# Designing a minibinder for a PDZ domain

The target is a PDZ domain-containing protein from Aculeata.

Target sequence: MSKKALAPRLSRNSFLFDPVDFVFARIVRSIMTSDIKLSRSGDQPWGFRLSGGADFSFPLTVVRVTMGGLAHKAGLQAGDVVIGLNGEPLQQLTHGEAHNRLVNAGNDLELTVVRDLIHKVAK

Starting binder: SKELERAIRKAEKEARKIEREIRKEVKKRGLADRATLSTLVIPVEPVVQFDLLEDDGGTVMQRFQSADQFVEFIDHYLSTDDDL

In silico complex, binder last:
Amino acid sequence: MSKKALAPRLSRNSFLFDPVDFVFARIVRSIMTSDIKLSRSGDQPWGFRLSGGADFSFPLTVVRVTMGGLAHKAGLQAGDVVIGLNGEPLQQLTHGEAHNRLVNAGNDLELTVVRDLIHKVAK
Amino acid sequence: SKELERAIRKAEKEARKIEREIRKEVKKRGLADRATLSTLVIPVEPVVQFDLLEDDGGTVMQRFQSADQFVEFIDHYLSTDDDL
């Protein structure tokens, strides 16, 4: 188990690193929407796993991506929130409904995802 | 900006509380030797990031704002469905 130690911060240009110091002056959250295309032939696995949905307290989210699998090569990442499939919105579907849509989507998927990016910002 | 600094400290304290609660749930399920918990504040939201090392070397990542949210996730995840 790992925890990040927090150091006290001065109000001026401090260069001591901890998560609190970077949250406002040095760390910026960016939200990116992206379309990720997956294609396969046959029945090989896509190589990702979802959790969440309308019946959960959190949205439909990619929680695992198999290293070297189709989803990984296409740029899907753990933490991606899946909001669309082949132009259909998914935000209102339960987990099971969304899963069934994905299972039945055939061998070409276009996932619309929302990704949180945490950037270190100088200034 | 002093008001923002107070909000950050409050969120940090809340995230540490959430982490302690999630750590108990991780131990209950026998995941302690494979799980990593990280406290994050993204911007002024207290979250705890959970990373789980699977037996095949893969990793699971999800972020939580409460222990109840973690329990909902982990109990569903440990069921045997939903691989794609």
């Amino acid at each position: 188990m790992s925890k990040k130690a927090l150091a006290p911060r001065l109000s001026r240009n401090s260069f001591l690193f901890d998560p609190v110091d970077f949250v406002f002056a040095r760390i910026v959250r960016s939200i990116m929407t992206s379309d990720i295309k997956l294609s396969r032939s046959g029945d090989q696995p896509w190589g990702f796993r979802l959790s969440g949905g309308a019946d959960f307290s959190f949205p439909l989210t990619v929680v695992r991506v198999t290293m070297g699998g189709l989803a990984h090569k296409a740029g899907l990442q753990a933490g991606d929130v899946v909001i669309g499939l082949n132009g259909e919105p998914l935000q209102q579907l339960t987990h099971g409904e969304a899963h069934n849509r994905l299972v039945n989507a055939g061998n070409d998927l276009e996932l619309t995802v929302v990704r949180d990016l945490i950037h270190k910002v100088a200034k | 900006s002093k008001e923002l600094e107070r909000a950050i400290r409050k969120a940090e304290k809340e995230a540490r509380k959430i982490e302690r609660e999630i750590r108990k749930e991780v131990k209950k399920r026998g995941l302690a030797d494979r799980a990593t918990l990280s406290t994050l504040v993204i911007p002024v939201e207290p979250v705890v990031q959970f990373d789980l090392l699977e037996d095949d070397g893969g990793t699971v990542m999800q972020r939580f704002q409460s222990a109840d949210q973690f329990v909902e996730f982990i109990d569903h995840y440990l069921s045997t469905d939903d691989d794609l």

All structures here are predictions, and every verdict on binding is computed from them rather than measured.

## 1. L37W+Q69N+E72D

Q: The starting binder, our first parent, has no reliable placement on the target. What happens if strand residue L37 grows while helix residues Q69 and E72 shorten?

A: The variant ranks worse and is dropped. It also lacks a reliable placement, so contacts cannot say why.

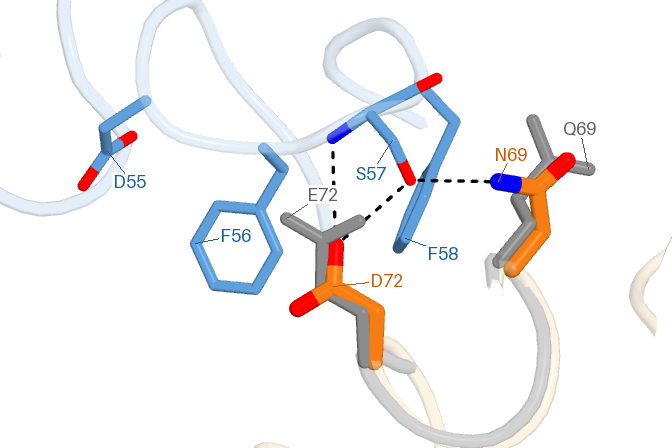
E72D and Q69N near target F56, S57 and F58, with old side chains gray, new ones orange and target residues blue. In every panel, a dashed line is a polar contact in that particular model; the description keeps to bonds found in a majority of the models.

## 2. I8M+A32D+T36H

Q: What about mutating a helix, a loop and a strand position, none with established contacts?

A: The ranking is essentially unchanged and the docking still uncertain. The parent stays.

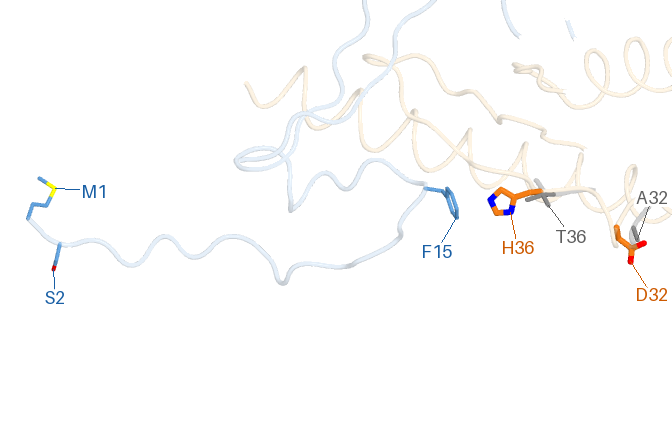
T36H and A32D with target M1, S2 and F15.

## 3. D83R

Q: D83, in the binder's tail, has no defined partner. Does reversing its charge matter?

A: This variant ranks about level and is not kept. R83 does settle against target R49, though near the like charge of target R64.

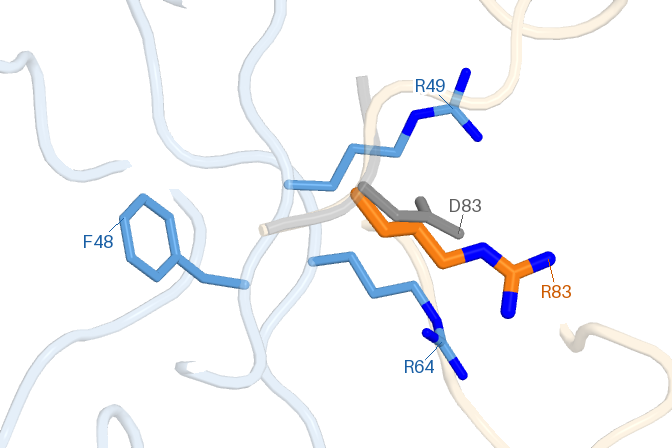
D83R with target F48, R49 and R64.

## 4. L4E+E45K+L84I

Q: These three residues have no trustworthy contacts either. What comes of two charge changes and a reshaped terminal side chain?

A: The ranking hardly moves, and the parent remains. Still, I84 makes backbone hydrogen bonds with target W46, G47 and F48 and nestles among W46, F48, L50, H99 and L102. This is how PDZ domains typically hold a hydrophobic C-terminus.

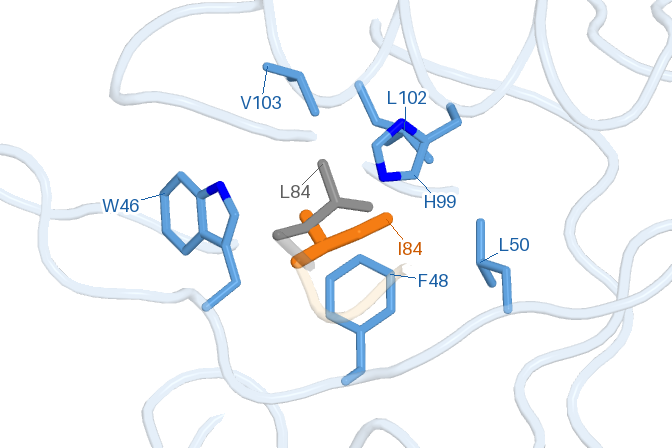
L84I with target W46, F48, L50, H99 and L102.

## 5. G58E

Q: Binder G58 is a strand residue without known partners. How does glutamate fare there?

A: It is expected to give a weaker binder and is discarded. The modelled complex is too uncertain to offer a reason.

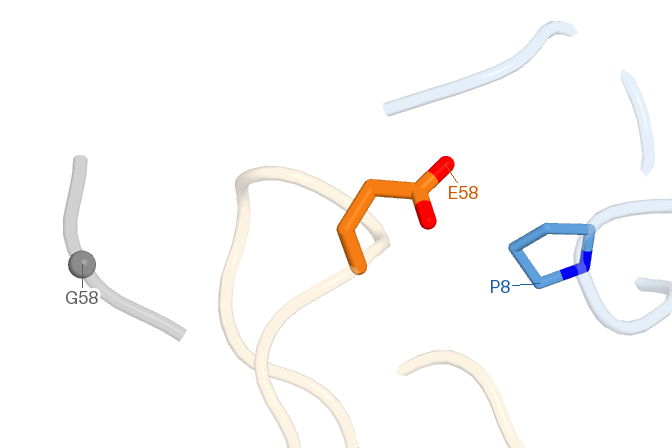
G58E near target P8, with the old binder laid onto the new pose.

## 6. P43G+G58F+F73V

Q: Suppose binder G58 becomes aromatic, loop residue P43 flexible and helix residue F73 smaller, all from no defined contacts. What follows?

A: The variant ranks better and becomes the parent. Binder F58 lies against target V65 and M67, V73 meets the target's own F58, and G43 grazes target F24 and I27. The hydrophobic contacts may help, but no single mutation can be credited.

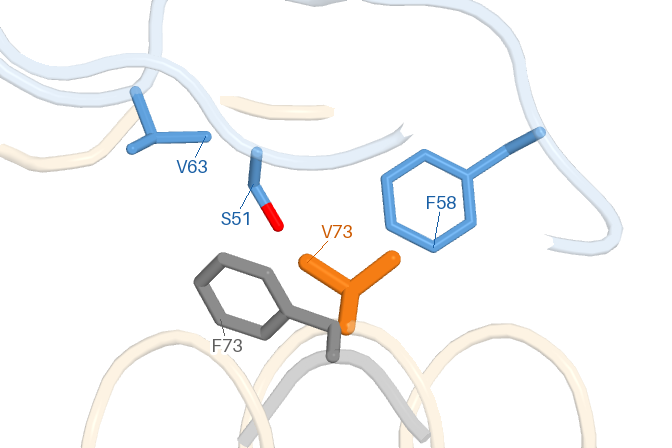
F73V with target S51, F58 and V63.

## 7. Q62M

Q: Strand residue Q62 only brushes target F58, T61 and V63. What does methionine do?

A: It is predicted to stabilize the complex and is kept. M62 packs against target V63, plausibly a better match for a nonpolar side chain. The binder shifts, gaining a salt bridge from E54 to target R64, a backbone hydrogen bond from M61 to target V63, and contact between F64 and target F58. Binder F58, R63 and E72 leave target V65, I118 and F58, respectively.

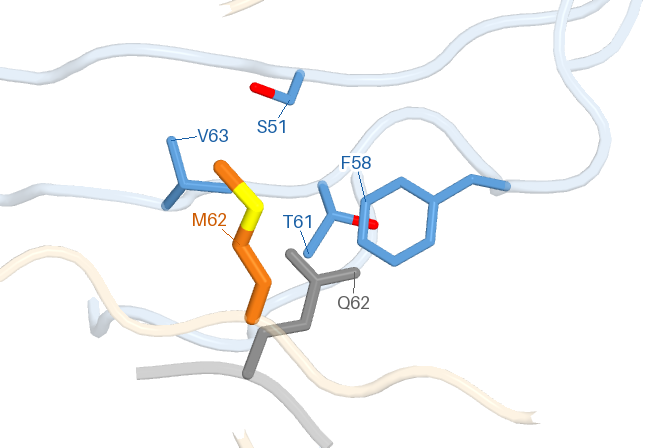
Q62M with target F58, T61 and V63.

## 8. F58M+Q69N+L84R

Q: Binder F58 rests on target R64 and T66. Q69 hydrogen-bonds to the backbone of target S57 and touches target F58, while L84 fills the pocket of target F48, L50, H99 and L102. What if all three change?

A: The variant ranks far worse, loses its reliable placement and is rejected. A charge in the hydrophobic pocket is a likely cause, though the other mutations may contribute.

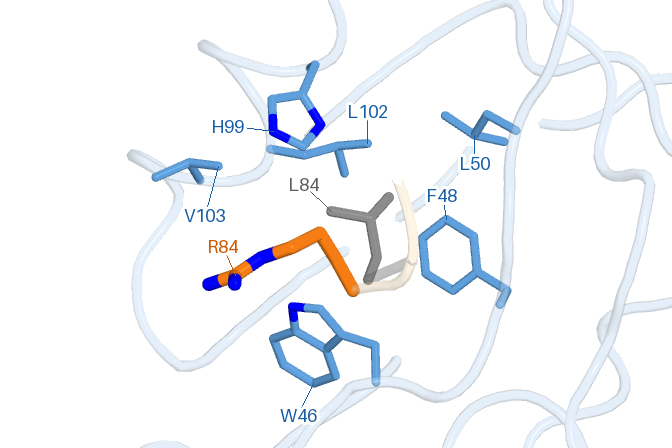
L84R with target F48, L50, H99 and L102.

## 9. F64I

Q: Strand residue F64 leans on target F58. How does isoleucine compare?

A: A weaker binder is expected, so F64 stays. I64 makes no lasting contact, perhaps lacking the ring's reach. The binder shifts: E72 reaches target F58 and H76 bonds to target S51, but the E54 salt bridge and the M61 and Q69 hydrogen bonds disappear.

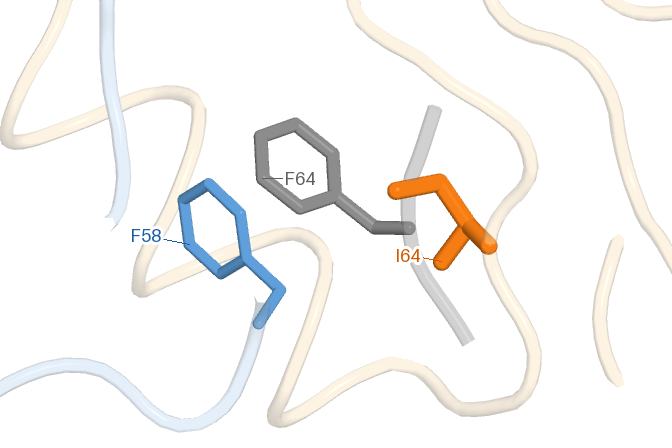
F64I with target F58.

## 10. L4E+T39P+L84I

Q: Helix residue L4 has no steady partner, strand residue T39 skims target K123, and L84 occupies the pocket. What does mutating them together do?

A: It is predicted to destabilize the complex greatly, leaving no dependable docking, and the parent stands. L4E and L84I were tolerated in variant 4, albeit on another parent, so suspicion falls on proline, which tends to disrupt strands.

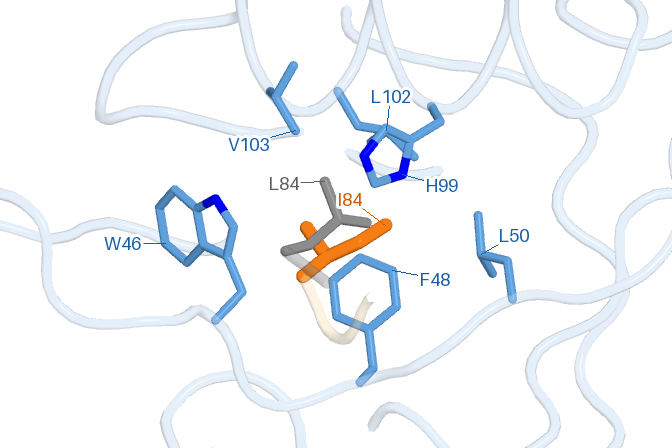
L84I with target F48, L50, H99 and L102.

## 11. D68E

Q: D68, on the binder's second helix, makes no persistent target contact. Does lengthening it matter?

A: The variant ranks better and is carried forward. E68 has no steady partner either, and binder E72 stops packing against target S57, so the contacts do not explain the gain.

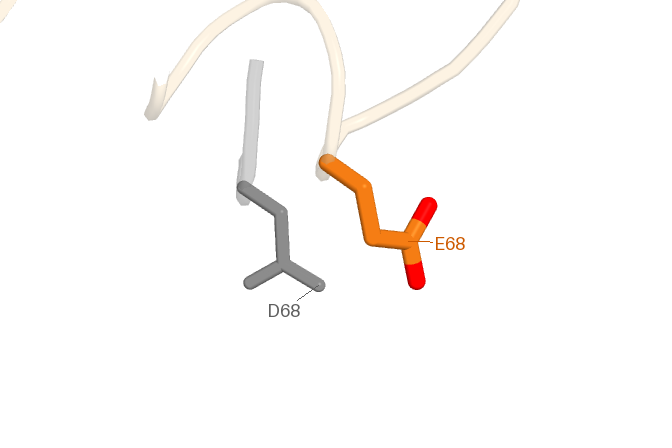
D68E, with no target residue close enough to draw.

## 12. D83R

Q: Binder D83 now forms salt bridges with target R49 and R64. How does charge reversal go in this parent?

A: The result is expected to be a stronger binder and becomes the parent. R83 lies along target R49 but gives up both bridges and sits near positive R64. Packing may offset the repulsion, yet similar contacts brought no gain in variant 3, so the reason is unclear.

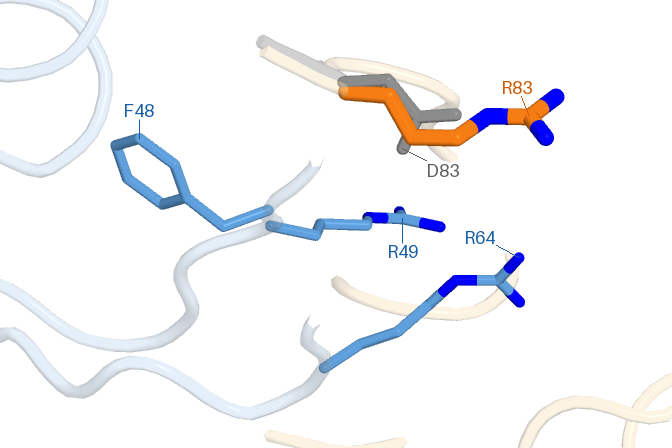
D83R with target F48, R49 and R64.

## 13. T80E

Q: Tail residue T80 hydrogen-bonds to target R49 through both backbone and side chain. What if it becomes acidic?

A: The ranking falls sharply, and T80 is retained. The variant cannot be placed reliably. Although glutamate could attract arginine, it may be too long to preserve threonine's bonding geometry.

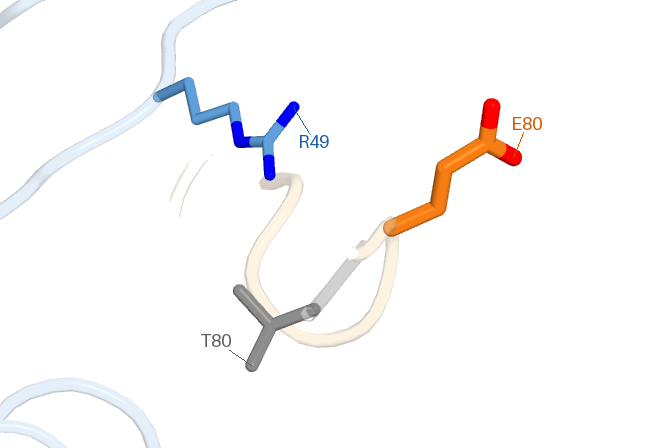
T80E with target R49.

## 14. S38A

Q: S38, on the binder's first strand, has no regular target contact. What does removing its hydroxyl do?

A: The variant ranks worse and is set aside. A38 gains no partner, the binder shifts, and R83 loses its packing against target R49. The effect is probably indirect.

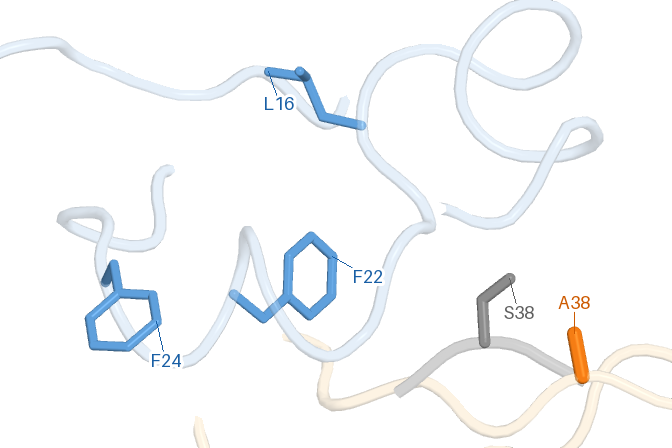
S38A with target L16, F22 and F24.

## 15. F58E

Q: Binder F58 touches target R64, T66 and M67. How does glutamate do in place of the ring?

A: It is predicted to stabilize the complex and is adopted. E58 still contacts target R64 and T66 and hydrogen-bonds to the backbone of M67. Elsewhere, L4 meets target F24, and R83 nears the like charge of target R49. Glutamate ranked worse here in variant 5, so it may suit this polar patch only once the binder is docked beside it.

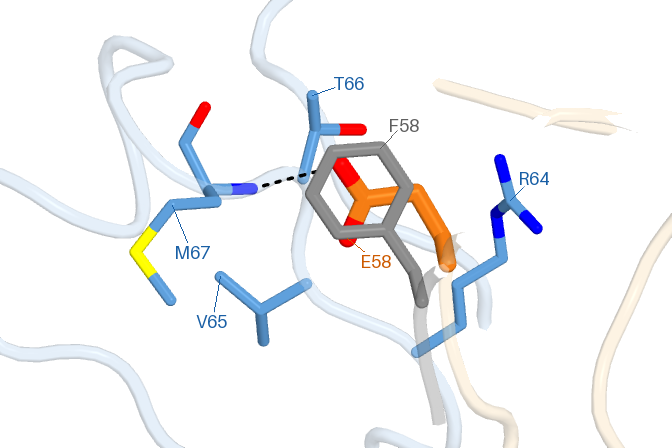
F58E with target R64, T66 and M67.

## 16. M62L

Q: Binder M62 sits against target V63. What does branched leucine do there?

A: A much weaker binder is predicted, so methionine stays. Yet L62 touches both target F58 and V63, R63 reaches target I118, and L84 gains a backbone hydrogen bond with target G47. These contacts do not explain the drop, though branching may fit less comfortably than a flexible chain.

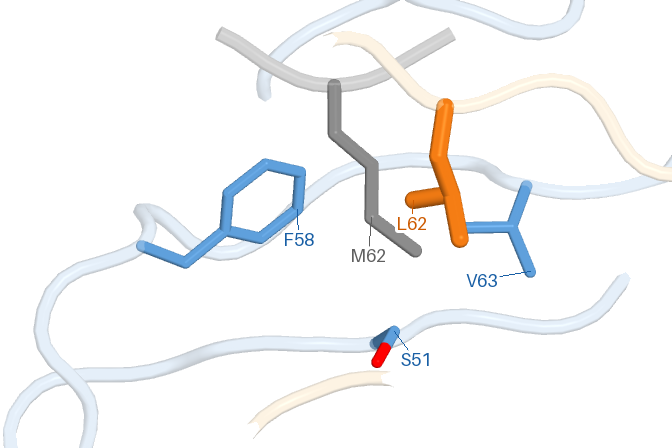
M62L with target S51, F58 and V63.

## What this target wants

The best design is variant 15, which carries P43G+G58E+Q62M+D68E+F73V+D83R and ranks far better than the start.

Final binder: SKELERAIRKAEKEARKIEREIRKEVKKRGLADRATLSTLVIGVEPVVQFDLLEDDGETVMMRFQSAEQFVEVIDHYLSTDDRL

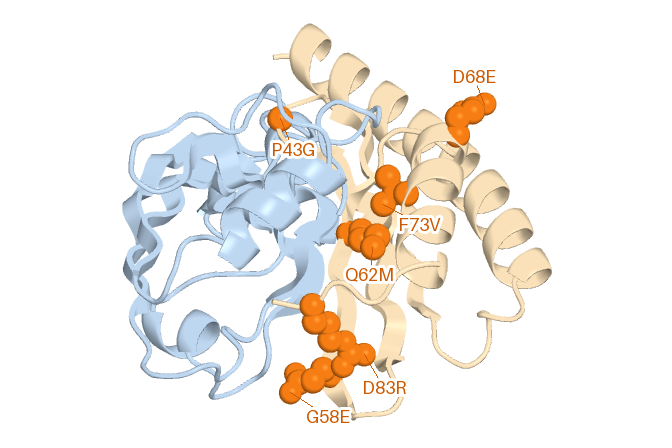
The final complex, with the target pale blue, the binder pale orange and side chains that differ from the start as orange spheres.

The predictions favor a hydrophobic C-terminus, here L84, with its backbone bonded to target W46 and F48 and its side chain among F48, L50, H99 and L102. Just upstream, small polar T80 and acidic D82 hold target R49. Arginine is preferred to aspartate at binder position 83 in the docked design, despite nearby positive charges.

Along the binder's third strand, the models favor M61 pairing its backbone with target V63, flexible M62 against that valine, and aromatic F64 on target F58, which binder Q69 and V73 also touch. Acidic E54, D56 and E58 gather around target R64.

The predictions disfavor leucine at binder position 62, isoleucine at 64 and glutamate at 80. Arginine at 84 and proline at 39 are also suspect, though neither is tested alone. Binder E68 and S38 are preferred without steady target contacts, so positions outside the interface deserve attention too.